Side-chain recognition between an antibody Fv and an HxlR-type protein

A leucine at the end of a helix stands out on the target, an HTH hxlR-type domain-containing protein from Actinomycetes. The starting antibody Fv meets this residue with two heavy-chain loops, packing against it and hydrogen bonding to its backbone. Nothing here is measured: all structures and outcomes are computed predictions.

Target sequence: MAAIALTDLPGRPCPIAAALEVVGERWALLVVREITLGATRFTDIVRGTGAPRDRIAARLKTLEAEGIVMRVPRTPHRDEYALTDAGRALRPVLAALLAWGAQHAVASDEAVPPHDHDRTTEESR

Starting design: VH: QVQLVQSGAEVKKPGSSVKVSCKASGYTFSNSAISWVRQAPGQGLEWMGRIIPISGITNYAQKFQGRVTITADKSTSTAYMELSSLRSEDTAVYYCARPIFPYSFPGGMDYWGQGTTVTVSS VL: QSVLTQPPSASGTPGQRVTISCSGSSSLGPGNFVNWYQQLPGTAPKLLIYDNNKRPRGVPDRFSGSKSGTSASLAISGLQSEDEADYYCAAVNWSSPSLVFGGGIKLTVL

In silico complex, binder last:
């Protein structure tokens, strides 16, 4: 799918809104998480997400069409999944969601330290 | 400061086992994988395996499958690598390392322990 | 199968640009990416480049990486005496999955 013109988005023209058109459905970012963890096969992604197979199949189709995921020939008889450059660029987003979720969405005994020293992330605090 | 601090040097006899520890601080231990990499004297780097502490999921290099066990103790923020049936060619420096992104297979490891020398001799 | 090949040594003089290569037909194909490590004598490896061409915070911009086809390169511009070290490329073998290191290259600064 081609990049979205900001003026075609509903509401405020915003790159966050454009990103959510791509990854905003349930399971989408978790599919990316599983692939970056080393899950290259459909069944491994289903297992790692805990999502219904039909939902994962739909997410993979969309992510592939959006240029986030690609199929690679590891053997002649089997599709395996990999992240594109755009897909790998979502890893800092996953890290931010992890930090936020650990502090605000999980039971209080699992809070994240105030600073995570990720060498790729600039801290603005 | 992110730190990975490993246990001290070990001297072992052939046929025995060694268990090296790697204590993490300065980040959320359970959310980031820990890999183990070794380096024999005068030789290159060799990946042994990794664990994701929150889930306990492990992956081992085929060469070490059946001899290596990697574990994690979330309560002490410590990972362990145990190598059994030691031989002289297992003499090496053993490193722990973490990947640059949480929930990522190790491709880019941005913090490394100081290394643990294991010597296997009769 | 998953083999990354590096020449055993390279050399340069201060101020020059040197290029260190890494190749691997199955390990650097589509969907794969290369990382580069510097290892000074007696120390743990240090990550220089991840995802083919990205620098972690604190790595000078005179270090750069690229990947084309099944080959990858680390370039060091403005070579300095402290750059004398061993350099390793690394990539993921997704079939197992596992991490693979090249054999390493010793860079000498003359």

Binder residues carry H: for the heavy chain or L: for the light chain, and target residues have no prefix. Numbering runs sequentially along each chain, following no antibody convention.

1. H:F105R replaces a CDR-H3 phenylalanine that rests on L37 and shares a backbone hydrogen bond with T36. The predicted effect on pairing with the target is strongly unfavorable. The mutant has no reliable pose, so its contacts cannot be read, but a charged group probably makes a poor neighbor for the leucine. The starting design stays.

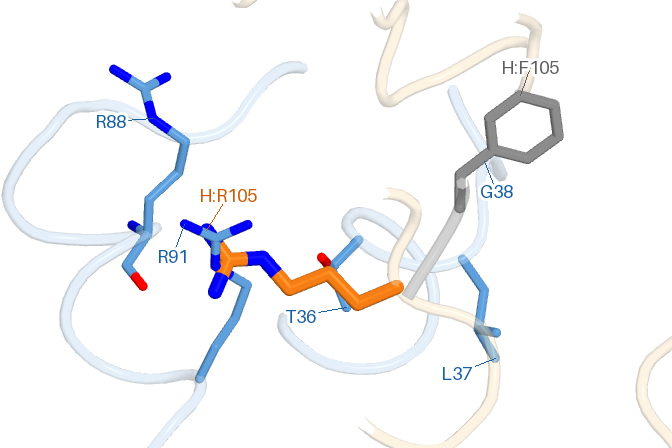
H:F105R laid onto the earlier pose, with the old side chain gray, the new one orange, and target residues T36, L37, G38, R88 and R91 blue. In every panel, a dashed line is a polar contact in that particular model; the description keeps to bonds found in a majority of the models.

2. L:G31V adds a branched side chain where CDR-L1 grazes the strand residues M70, V72 and A82. The modelled interface is much worse than that of the best design so far. No dependable placement emerges. Glycine may permit a close approach or a loop shape that valine cannot, and it is kept.

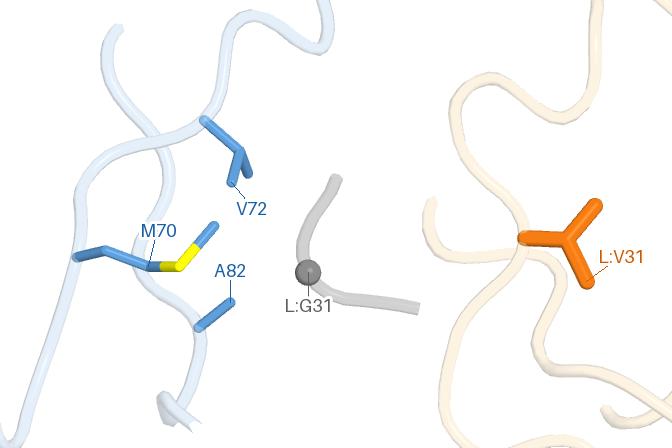
L:G31V laid onto the earlier pose, beside M70, V72 and A82.

3. L:P30I changes the adjacent proline, which lightly brushes M70, V72 and R74. Predicted binding suffers badly. The mutant's position on the target is uncertain. Since proline makes so little contact, its value may lie in shaping CDR-L1, and it remains in place.

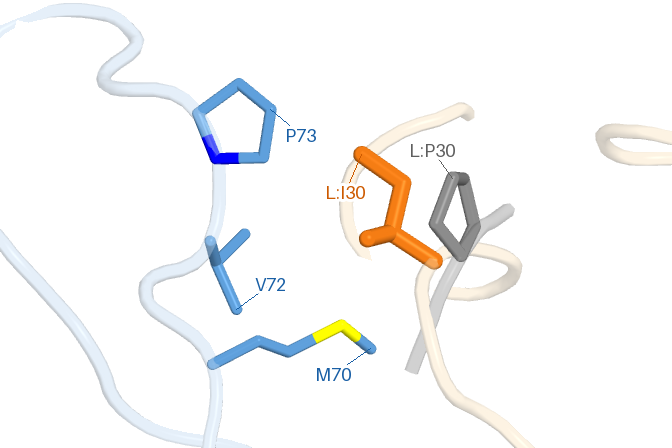
L:P30I near M70, V72 and P73.

4. H:F101W enlarges a CDR-H3 ring that lies against R91, P92 and T120. The prediction reads as a large loss in affinity. No trustworthy complex is obtained, possibly because the indole is too bulky for the space beside this helix. Phenylalanine is retained.

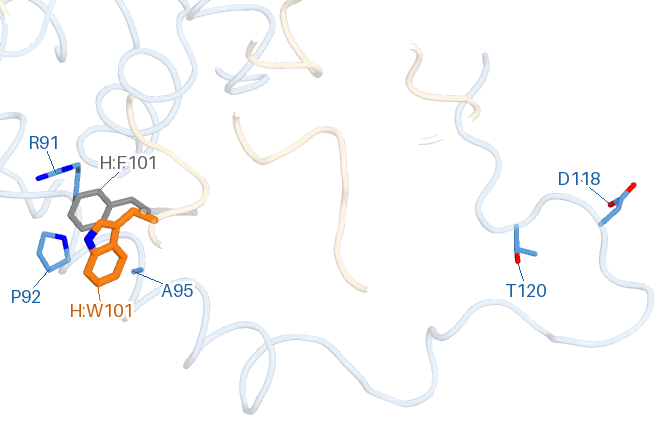
H:F101W with R91, P92, A95, D118 and T120.

5. L:P97K replaces a CDR-L3 proline that only just reaches G38. Against this target, the substitution is computed to be favorable. The pose shifts, and the lysine forms a hydrogen bond to the backbone of G38. A long side chain ending in a donor plausibly suits this loop, although releasing the proline's constraint may also help. L:K97 is carried forward.

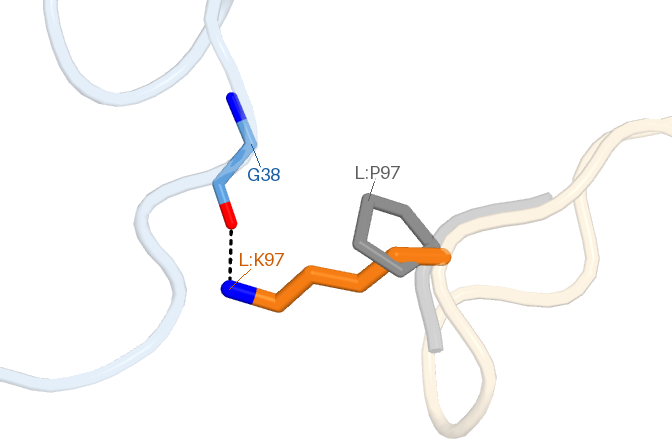
L:P97K beside G38, with the old binder laid onto the new pose.

6. H:S55L exchanges a CDR-H2 serine, in faint contact with H115, for leucine. The resulting interface is predicted to surpass that of the best design so far. H:L55 settles against L37, as does H:I57, while H:I54 gains contact with L98 and H:Y103 with L94. The leucine appears to draw together a nonpolar cluster over these target helices, and it joins the design.

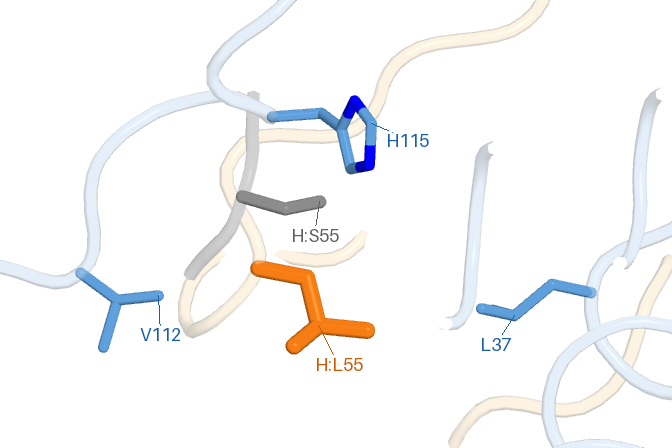
H:S55L with L37, V112 and H115.

7. L:G31R puts a long, charged side chain in place of the glycine, which now skims M70, V72, R74 and A82. Binding is expected to suffer greatly. The arginine lies on V72 and A82 and forms a salt bridge with E80, but the pose moves and L:W94 loses contact with R74. As with valine, making room for a side chain may disturb the surrounding fit. Glycine stays.

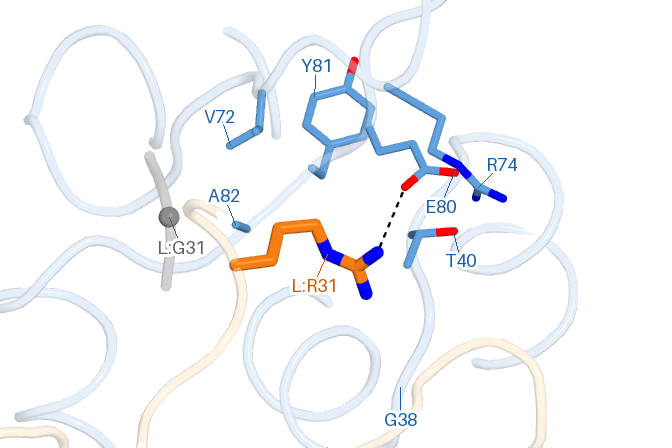
L:G31R among target residues including V72, R74, E80 and A82.

8. H:F105Y adds a hydroxyl to the residue that covers L37 and G38 and pairs its backbone with that of T36. The computed verdict is no real difference in affinity. Tyrosine preserves all these contacts. Taken with the arginine mutant, this suggests that the aromatic ring matters and the hydroxyl is merely tolerated. The design keeps phenylalanine.

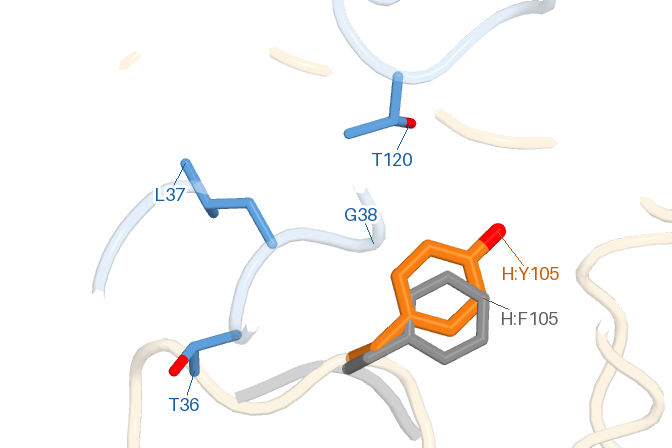
H:F105Y with T36, L37, G38 and T120.

9. L:K54R alters a CDR-L2 lysine that forms a salt bridge with D85. The substitution has essentially no predicted effect on recognition of the target. Arginine finds no lasting contact, which suggests that the original bridge contributes little, as is common for ion pairs open to water. Lysine is retained.

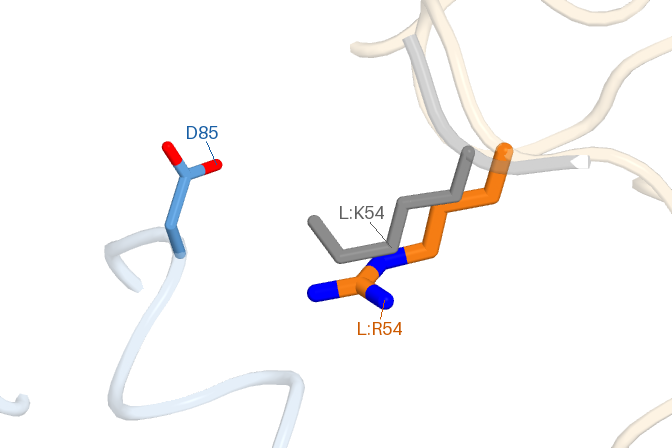
L:K54R beside D85.

10. L:D51A removes a CDR-L2 carboxylate that bridges to R88 and R91 while sitting near the like-charged D85. The modelled interface falls far below that of the best design so far. The mutant cannot be placed with confidence. Attraction to the arginines probably outweighs any repulsion from D85, and the aspartate stays.

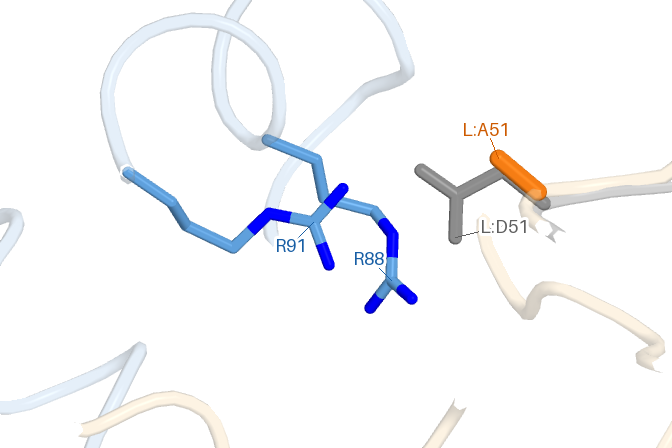
L:D51A laid onto the earlier pose, facing R88 and R91.

11. L:G31F introduces an aromatic ring at the glycine that passes close to M70, V72, R74 and A82. Predicted binding deteriorates sharply. The ring lies against M70, V72 and A82, while H:F105 loses contact with G38. Branched, charged and aromatic replacements all fare poorly, so the likely constraint is space or backbone geometry. Glycine is again kept.

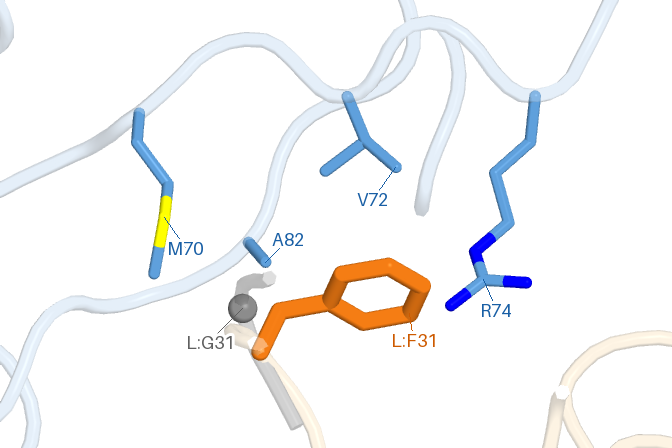
L:G31F with M70, V72, R74 and A82.

12. H:Y103F removes the hydroxyl from a CDR-H3 tyrosine that at this stage contacts L37 and L94. The prediction points to a gain in affinity. Phenylalanine keeps both partners and also reaches R33, T36 and L98, and elsewhere L:K97 gains a salt bridge with D44. Without a polar tip to satisfy, the ring probably seats better among the leucines. H:F103 is carried forward.

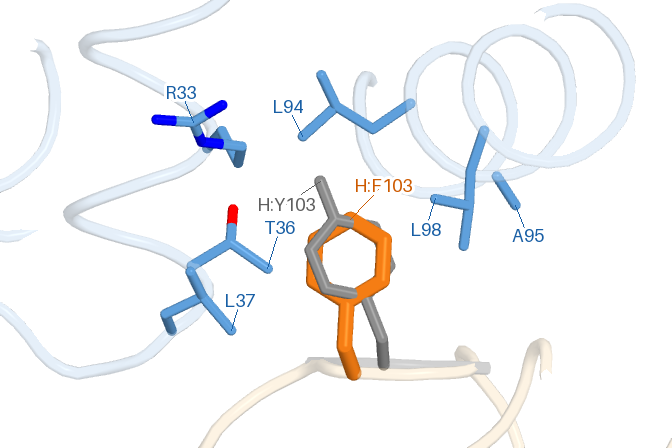
H:Y103F with R33, T36, L37, L94, A95 and L98.

13. H:L55Q places a polar amide where leucine leans on L37. Toward this target, the change is computed to be highly unfavorable. Glutamine scarcely reaches L37 and the pose shifts, parting H:I54 from L98, H:I57 from L37 and H:F103 from R33. Both serine and glutamine thus trail leucine, supporting the inference that the cluster needs a nonpolar residue here. Leucine stays.

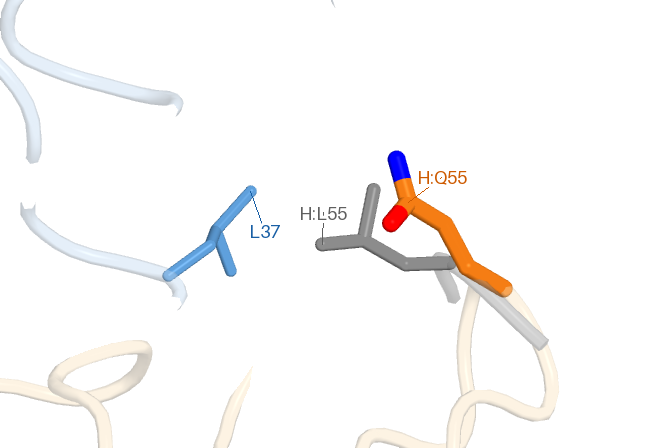
H:L55Q beside L37, with the old binder laid onto the new pose.

14. H:P53L replaces a CDR-H2 proline that has no persistent contact with the target. The predicted interface is worse than that of the best design so far. Leucine makes no stable contact either, and the bridge from L:K97 to D44 disappears. Local contacts do not explain the result, though proline may help set the loop that presents H:I54 and H:L55. It is retained.

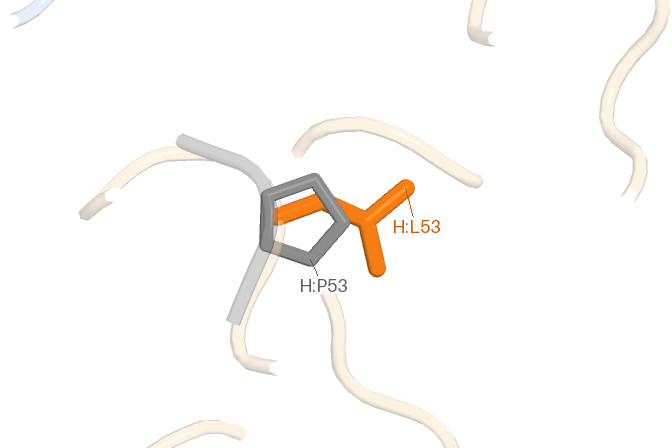
H:P53L, with no target residue close enough to be drawn.

15. H:F101R substitutes arginine for the ring resting on R91 and P92. Binding, as modelled, suffers severely. No convincing pose is found. A positive charge beside R91 is probably repelled, and the tryptophan result suggests that shape matters here as well. Phenylalanine remains.

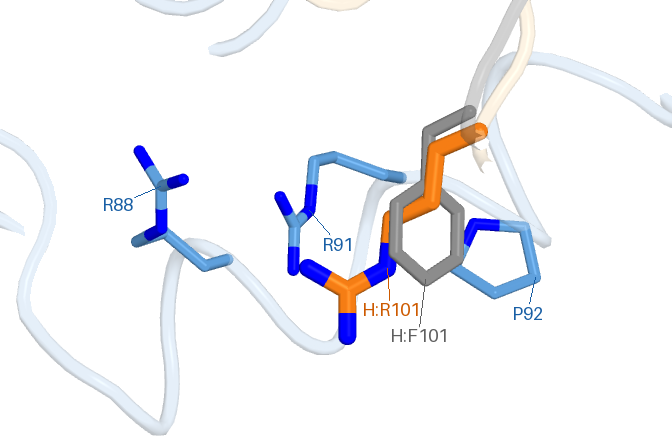
H:F101R laid onto the earlier pose, near R88, R91 and P92.

16. H:I52V shortens a CDR-H2 isoleucine that now only brushes L37. The expected affinity is about the same. Valine holds no regular contact, the pose shifts, and L:K97 loses its bridge to D44. Neither the extra methyl group nor that bridge seems essential, so losing the bridge is also a doubtful explanation for H:P53L. The substitution is not adopted.

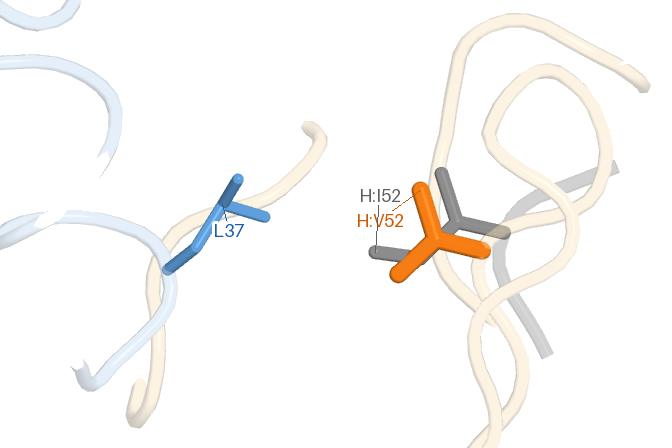
H:I52V beside L37.

The best design overall is mutant 12, which combines L:P97K, H:S55L and H:Y103F. It is predicted to be far better than the starting design, and its interface is modelled with confidence.

Final design: VH: QVQLVQSGAEVKKPGSSVKVSCKASGYTFSNSAISWVRQAPGQGLEWMGRIIPILGITNYAQKFQGRVTITADKSTSTAYMELSSLRSEDTAVYYCARPIFPFSFPGGMDYWGQGTTVTVSS VL: QSVLTQPPSASGTPGQRVTISCSGSSSLGPGNFVNWYQQLPGTAPKLLIYDNNKRPRGVPDRFSGSKSGTSASLAISGLQSEDEADYYCAAVNWSSKSLVFGGGIKLTVL

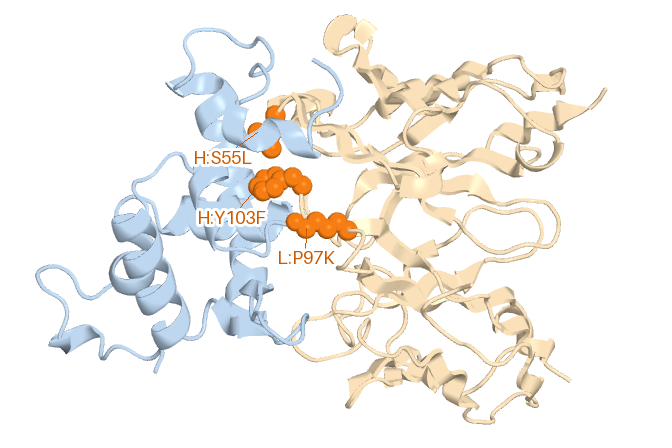
The whole final complex, with the target pale blue, the binder pale orange and the side chains that differ from the start as orange spheres.

The predictions favor a binder that covers L37, L94 and L98 with nonpolar side chains. That means leucine at H:55, supported by H:I54 and H:I57, and phenylalanine in preference to tyrosine at H:103. Either ring serves at H:105, whose backbone pairs with that of T36. Along the helix bearing R88, R91 and P92, they favor phenylalanine at H:101 and aspartate at L:51 to meet the arginines. Near G38, lysine at L:97 offers a hydrogen bond to the target backbone.

The same predictions argue against polar residues at H:55, arginine at H:101 or H:105, tryptophan at H:101 and removal of the L:51 carboxylate. They also favor preserving L:P30, L:G31 and H:P53, which probably shape their loops. At L:31 in particular, a larger side chain can gain contacts of its own and still leave the modelled interface much worse.